# Tuning a minibinder against DNA-deoxyinosine glycosylase

The target is a DNA-deoxyinosine glycosylase from Pseudomonadota, a repair enzyme that removes hypoxanthine from DNA. The sequence used here may be just one domain of the protein.

Target sequence: MKQIASFPAEALPDAKILILGSIPGKASLSAHQYYAHPRNHFWPIMSELLAIDPTSPYSAKILSLKLAGIALWDVVKSCHRHNSSLDIDIDRNSIVANDFAGFFLSHPNITHLFFNGLTAEKTFEKYVKPDIFAGKLIYRRLPSTSPAHAAMTFQQKLESWRILMQSLAKE

Starting minibinder, 69 residues: MDKERIRELREEIREILEELGEEEMAKIYERVFKALLTSKDPERLAVAESQVRKLERRLEEYRREKRRR

In silico complex, binder last:
């Protein structure tokens, strides 16, 4: 059994939305970067929506997201993995969720939580008790950017993800 | 500090986004520019200015492509 820890949130105090995954994939853990798998659509989608230069270094891409009002995080703070030779094979009894109550207190301008895929949404519902935030946050699920989500084309995913621009553009 | 340059980039980017019809992106970047103009962190300002200059160049490319159509 190997313990894995997810990344700290990437957020400025005045963030307006949170994009939430379930847990970093193996490529992301190895690179120590959000959505690092070469076939993950996340960064290409952000580049199209926000006109971010895709050739920029990772730290500059993160800063561009944060300046636009986007926070990044995952549901899972830590867990144990059974088999390191495959995609993440998680011991679900070992999951420790991040402290979302503390996070939303320190980021009071967040109005929307966008789940990157169904697994992120279900993990959040199971481990975080979203009723605590009822009436303050709007939840929306977006199609996973993971390369495992092959049922949708890049353009279909991009059009689904475009909805976050409305939430970012609100005063 | 190069806040005059940030104000110039703000106007250039606003004009491009208006021509492209990108109302949501225009609102987002207006907020970004307001935050940069009030920032006291010079290191973060220098990195953000560099990213905003790259943004302006990408938006110019999109505008030129749209004008050819």
């Amino acid at each position: 059994m190997k313990q894995i820890a997810s990344f700290p949130a990437e957020a400025l105090p005045d963030a307006k939305i949170l994009i939430l995954g379930s847990i970093p994939g193996k490529a992301s853990l190895s690179a120590h970067q959000y959505y690092a798998h070469p076939r993950n659509h996340f960064w290409p989608i952000m580049s199209e929506l926000l006109a971010i230069d895709p050739t920029s270094p990772y730290s500059a891409k993160i800063l561009s997201l944060k300046l636009a009002g986007i926070a990044l995080w995952d549901v899972v703070k830590s867990c144990h993995r059974h088999n390191s030779s495959l995609d993440i094979d998680i011991d679900r009894n070992s999951i420790v969720a991040n402290d979302f109550a503390g996070f939303f207190l320190s980021h009071p301008n967040i109005t929307h939580l966008f789940f990157n895929g169904l697994t992120a949404e279900k993990t959040f519902e199971k481990y975080v008790k979203p009723d605590i935030f009822a009436g303050k946050l709007i939840y929306r699920r977006l199609p996973s950017t993971s390369p495992a989500h092959a049922a949708m084309t890049f353009q279909q995913k991009l059009e689904s993800w475009r909805i976050l621009m409305q939430s970012l553009a609100k005063e | 500090m190069d806040k005059e340059r940030i104000r110039e980039l703000r106007e250039e980017i606003r004009e491009i986004l208006e021509e492209l019809g990108e109302e949501e992106m225009a609102k987002i970047y207006e907020r970004v520019f307001k935050a940069l103009l009030t920032s006291k962190d010079p290191e973060r300002l220098a990195v953000a200015e560099s990213q905003v200059r790259k943004l302006e160049r990408r938006l110019e490319e999109y505008r030129r492509e749209k004008r050819r159509r």

The site is a largely nonpolar surface formed by the target's L50, A51, L63, L67, M165, L168 and A169, with charged residues such as K16, E48, D53 and R162 around it. The binder lays its second and third helices across this patch.

Every structure and binding outcome here comes from prediction, and nothing was measured. Each mutant is compared with the reference, the best design up to that point, beginning with the starting sequence.

## 1. E24D and R58K

With E24D and R58K together, computed binding holds steady. On the binder's helix 2, E24 rests against the target's M165, Q166 and A169, while the shorter aspartate reaches only A169. On helix 3, R58 lies along the target's A51, I52, D53 and P54, and lysine finds no lasting partner. These contacts appear dispensable. The reference is unchanged.

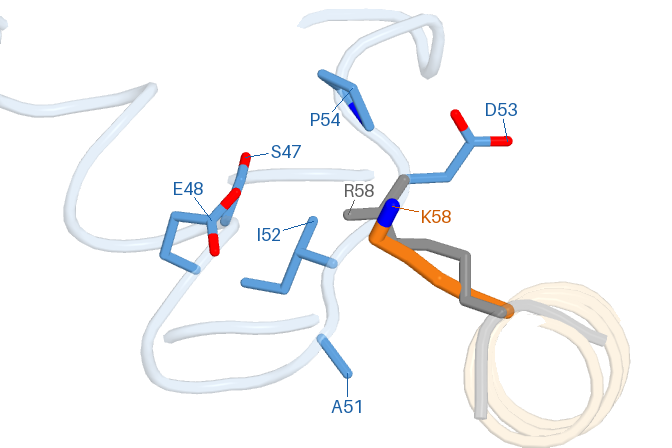
R58K beside target S47, E48 and A51 to P54, with the old side chain gray, the new one orange and target residues blue. These views use one predicted model apiece and draw its polar contacts as dashes; some don't hold up in repeat predictions, and the text doesn't count them.

## 2. V47D and L59H

The pair V47D and L59H is predicted to be very harmful. In the reference, these helix 3 residues touch the target's L63 and A51, respectively, but the mutant cannot be placed reliably. Polar groups may fit poorly against such nonpolar partners, though either mutation could be responsible. Both are dropped.

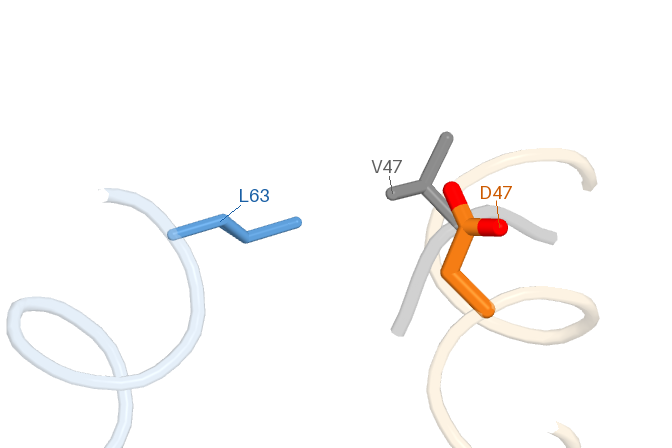
V47D near target L63, with the mutant laid onto the reference pose.

## 3. R31V

R31V sends computed binding sharply down. From helix 2, the binder's R31 hydrogen-bonds to the backbone of target A68 and L168, despite lying against the similarly charged K16. Valine removes the like charge, but its side chain cannot make those bonds, which may be why no convincing pose emerges. Arginine stays.

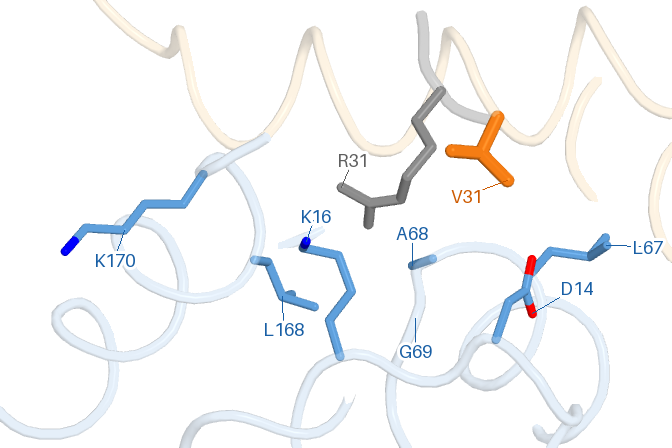
R31V overlaid on the reference pose, near target K16, A68 and L168.

## 4. R31L

R31L is predicted to do major harm. Leucine reaches farther than valine, yet it also has no hydrogen-bond donor to offer the target's backbone, and the pose is again uncertain. Extra nonpolar bulk does not seem to replace arginine's polar tip, so the mutation is discarded.

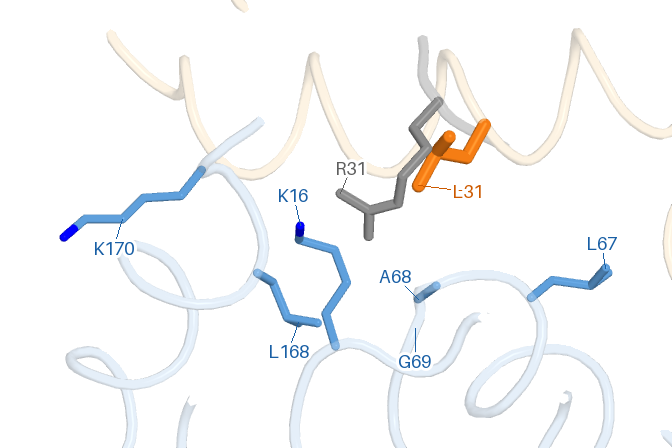
R31L among target K16, A68 and L168, superimposed on the reference pose.

## 5. L36E

Computed binding falls steeply with L36E. The binder's L36, on helix 2, only grazes the target's L67, yet the glutamate mutant has no dependable pose. So light a contact hardly explains the loss. The charge may be unwelcome beside L67, or the leucine may support the binder's own fold. L36 is retained.

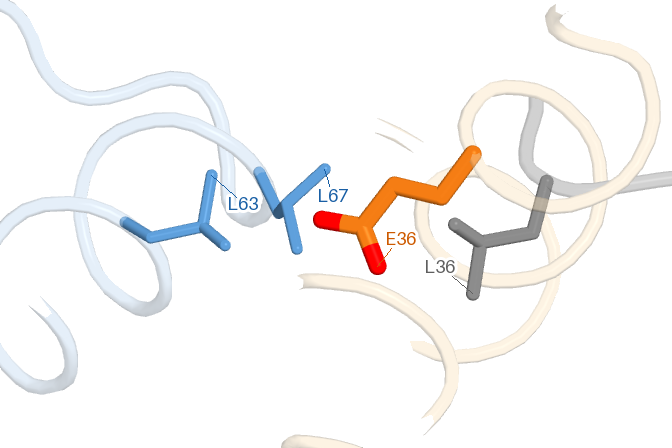
L36E near target L63 and L67, shown in the reference pose.

## 6. E24D and K34D

Combining E24D with K34D makes computed binding go up. D24 again keeps only the target's A169, and position 34, also on helix 2, has no stable target contact as either residue. The pose shifts, however. The binder's Y29 moves its backbone hydrogen bond from target L50 to L49 and nestles against both leucines, while binder V47 and Q51 leave target L63 and A60.

The added negative charge might influence how the helix sits, but neither mutation is tested alone. Both are carried into the new reference.

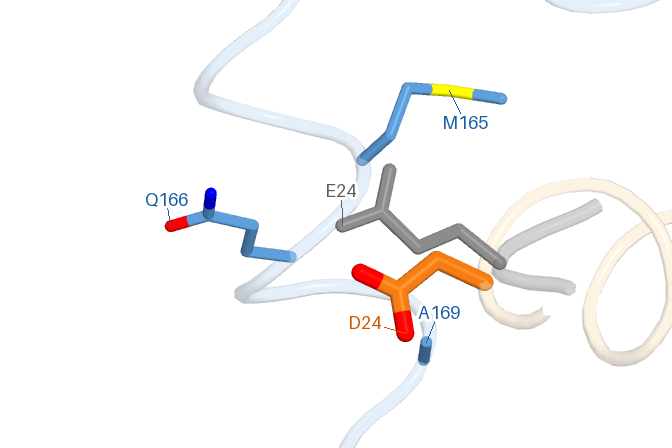
E24D beside target M165, Q166 and A169.

## 7. R31T and L55W

Together, R31T and L55W are predicted to be severely harmful, and the complex has no trustworthy pose. Threonine is probably too short to reproduce R31's bonds to the target backbone. On helix 3, tryptophan may crowd the spot where L55 meets target A51. Their effects cannot be separated, and neither is kept.

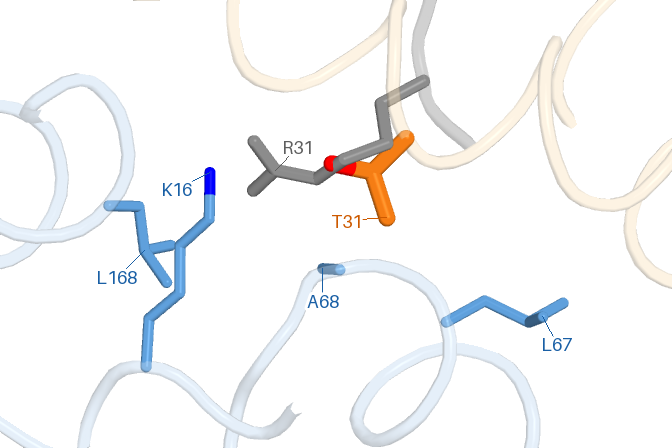
R31T with target K16, L67, A68 and L168.

## 8. Y29W

Y29W brings a large drop in computed binding. The binder's tyrosine fits against target L49 and L50 and hydrogen-bonds to the L49 backbone, whereas tryptophan merely brushes L50. Binder R58 also loses its bond to the backbone of target E48. The spot seems to suit tyrosine's smaller ring and terminal hydroxyl, and Y29 remains.

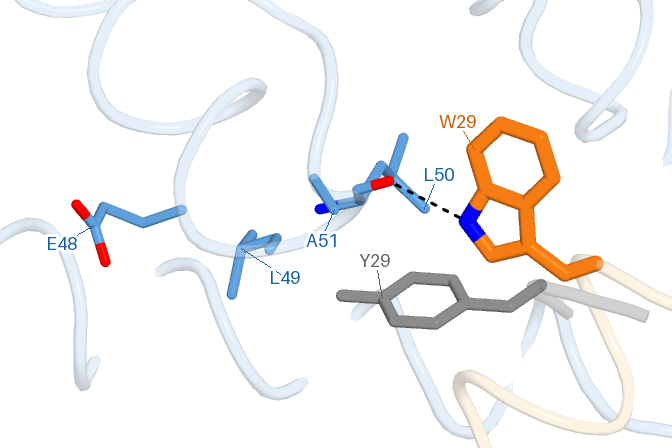
Y29W next to target E48, L49, L50 and A51.

## 9. R31L

On the current reference, R31L lowers computed binding drastically. The binder's R31 still bonds to the backbone of target A68 and L168 in this shifted arrangement, and with leucine no reliable pose is found. The apparent need for those bonds has survived the shift. R31 stays.

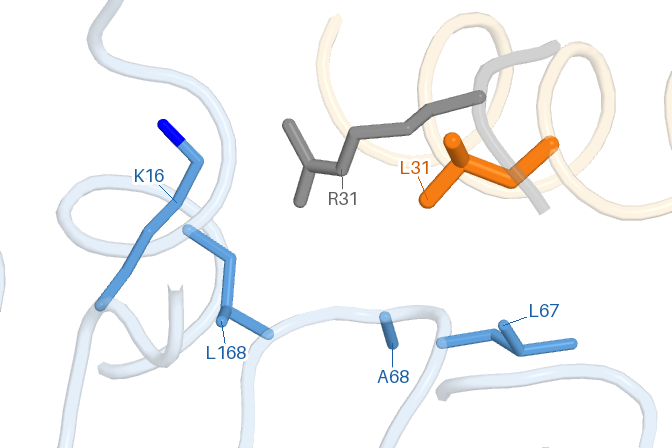
R31L laid onto the reference pose, with target K16, L67, A68 and L168.

## 10. R58K

By itself, R58K is predicted to be harmless. The binder's R58 now forms a salt bridge with target E48, leans on it and hydrogen-bonds to its backbone. Lysine preserves just the salt bridge, and another appears between binder E22 and target R162. With no net gain, the reference stands.

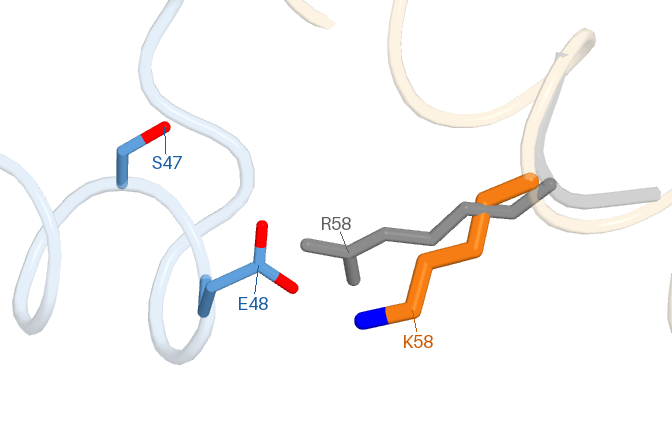
R58K beside target S47 and E48.

## 11. L55H

Computed binding goes down with L55H. Histidine still touches the target's A51, as leucine does, but the binder's Q51 loses its contact with that alanine. A flat, polar ring is plausibly a poorer match for a methyl group than leucine is. The mutation is set aside.

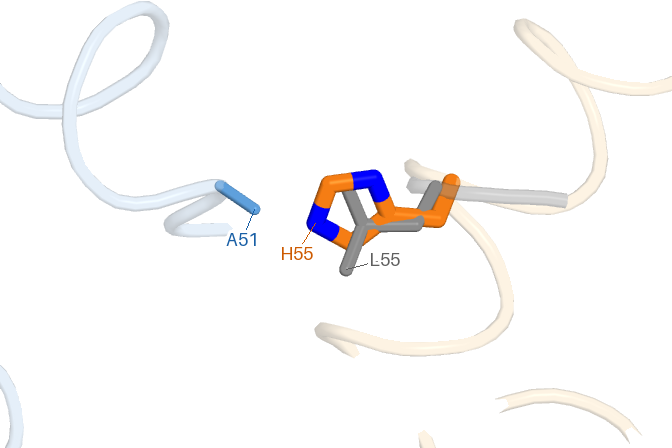
L55H against target A51.

## 12. M25I and I28L

The double mutation M25I and I28L is predicted to be highly harmful. In the reference, both helix 2 residues touch target M165, and I28 also meets L168 and A169. The mutant docks differently, with I25 on target L63 and L28 on S64. Both swaps are nonpolar, which suggests that shape matters here, although the blame cannot be divided. Neither goes forward.

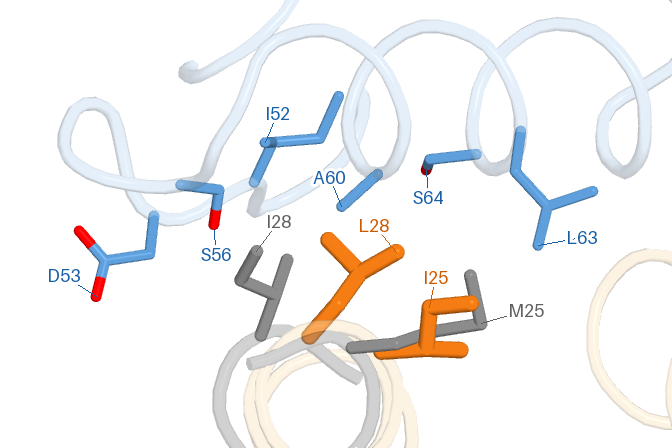
M25I and I28L near target A60, L63 and S64, with the old binder laid onto the new pose.

## 13. D24I and L36M

When D24I is paired with L36M, computed binding plunges. Isoleucine widens position 24's contact from target A169 to include M165 and Q166, but methionine gives up the contact L36 now makes with target L67. The binder's Y29 also loses its packing and hydrogen bond to target L49, and I28 slips off A169. Gains elsewhere apparently fail to compensate, and the pair is rejected.

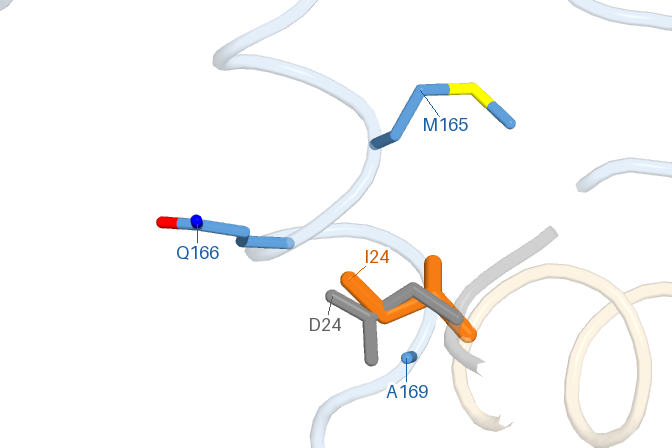
D24I alongside target M165, Q166 and A169.

## 14. K54Y

K54Y is predicted to be helpful. On helix 3, the binder's K54 hydrogen-bonds to target S47, forms a salt bridge with E48 and touches A51 and I52. Tyrosine gives up those polar links but extends along the loop from A51 through P54. Binder M25 and I28 also gain contact with target L50, while Y29 loses its L49 bond and its packing on both leucines.

A broad ring probably covers this loop better than a flexible lysine. This mutant becomes the reference.

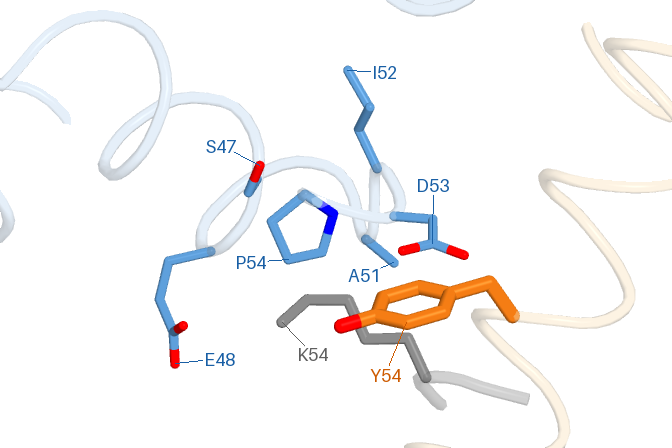
K54Y with target S47, E48 and the A51 to P54 loop.

## 15. R58L

R58L leaves computed binding essentially level. Arginine bonds to the backbone of target S47 and E48 and touches E48 and A51, while leucine holds no persistent contact. Other contacts reshuffle, with binder Y29 regaining its bond to target L49 and E22 pairing with R162. Position 58 looks tolerant, and the reference keeps its arginine.

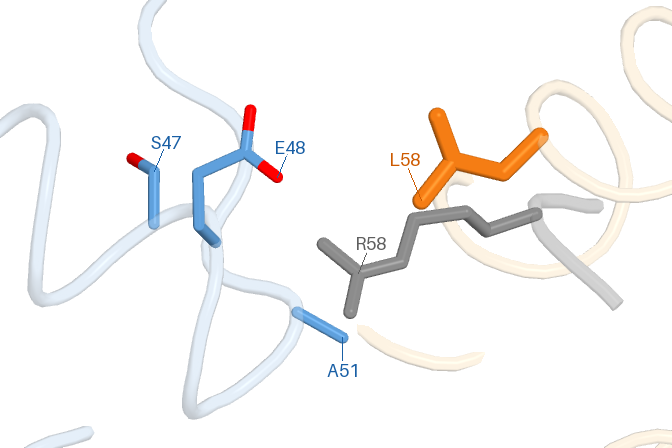
R58L near target S47, E48 and A51.

## 16. L55V

With L55V, computed binding goes down a long way. The shorter valine scarcely reaches target A51, and binder M25 and I28 lose contacts around target M165 and A169. Valine is also less comfortable in a helix. Together with the histidine result, this suggests that position 55 needs both leucine's reach and its nonpolar character. L55 is preserved.

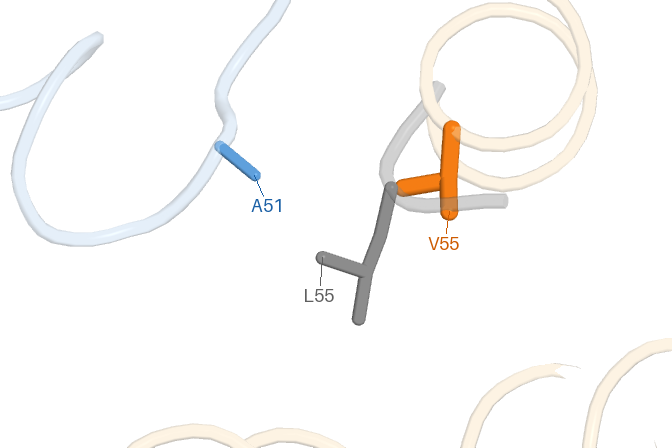
L55V facing target A51.

## 17. M25K

Computed binding rises with M25K. The binder's methionine sits against target L50 and M165. Lysine keeps M165, touches L49 and adds a salt bridge to E48, although it comes close to the positive R162. Meanwhile, binder E22 pairs with R162, and Y29 bonds to the backbone of target E48 and L49 in place of L50.

Lysine may suit this border because its carbon chain can pack while its tip reaches an acid. M25K joins the reference.

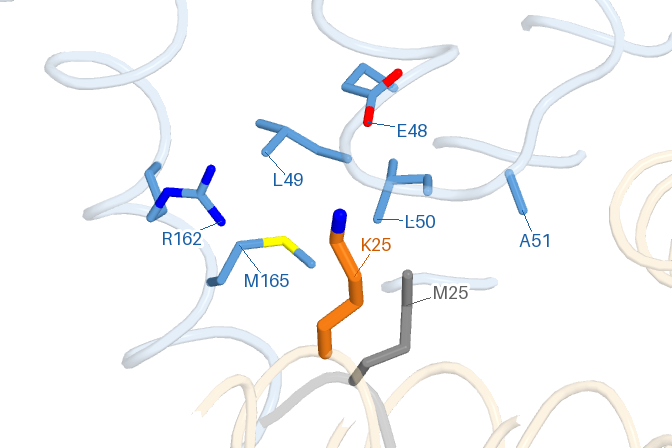
M25K surrounded by target E48, L49, L50, A51, R162 and M165.

## 18. D24N

D24N is predicted to be neutral. Both residues rest against target M165, Q166 and A169, so the binder's negative charge here seems unnecessary. The reference keeps D24.

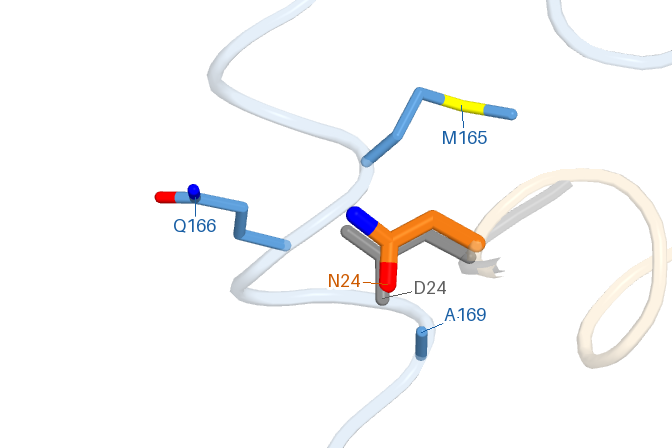
D24N next to target M165, Q166 and A169.

## What this target wants

The best design overall is mutant 17, carrying E24D, M25K, K34D and K54Y. Its modelled interface is confident, and its computed binding is far above that of the start.

Final sequence: MDKERIRELREEIREILEELGEEDKAKIYERVFDALLTSKDPERLAVAESQVRYLERRLEEYRREKRRR

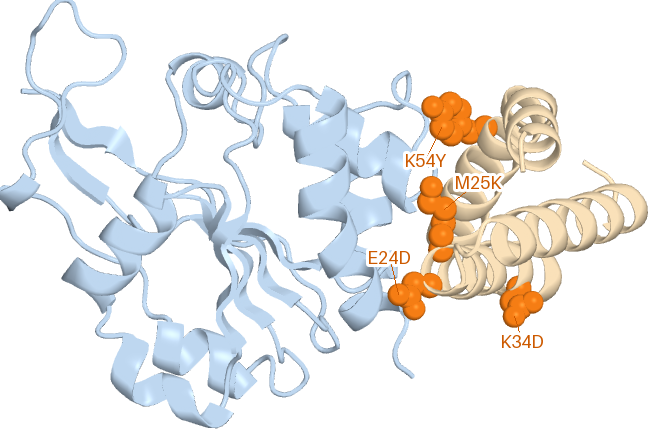
The final complex, with the target pale blue, the binder pale orange and side chains changed from the start as orange spheres.

On the binder's helix 2, the predictions favor arginine at 31 and tyrosine at 29, both hydrogen-bonding to the target's backbone. Lysine at 25 is preferred to methionine, spanning nonpolar surface to reach target E48. I28 fills the patch at target M165, L168 and A169, though it was never changed alone.

On helix 3, they favor tyrosine at 54 along the target's A51 to P54 loop, and leucine at 55 against A51. V47 covers target L63 and L67, but it too was only changed as part of a pair. Binder position 58 is forgiving, and 24 accepts aspartate or asparagine.

The predictions argue against nonpolar replacements for R31, tryptophan at 29, histidine or valine at 55, and glutamate at 36. Overall, they favor closely fitted nonpolar side chains at the center, with polar tips long enough to reach the target's backbone and charged rim.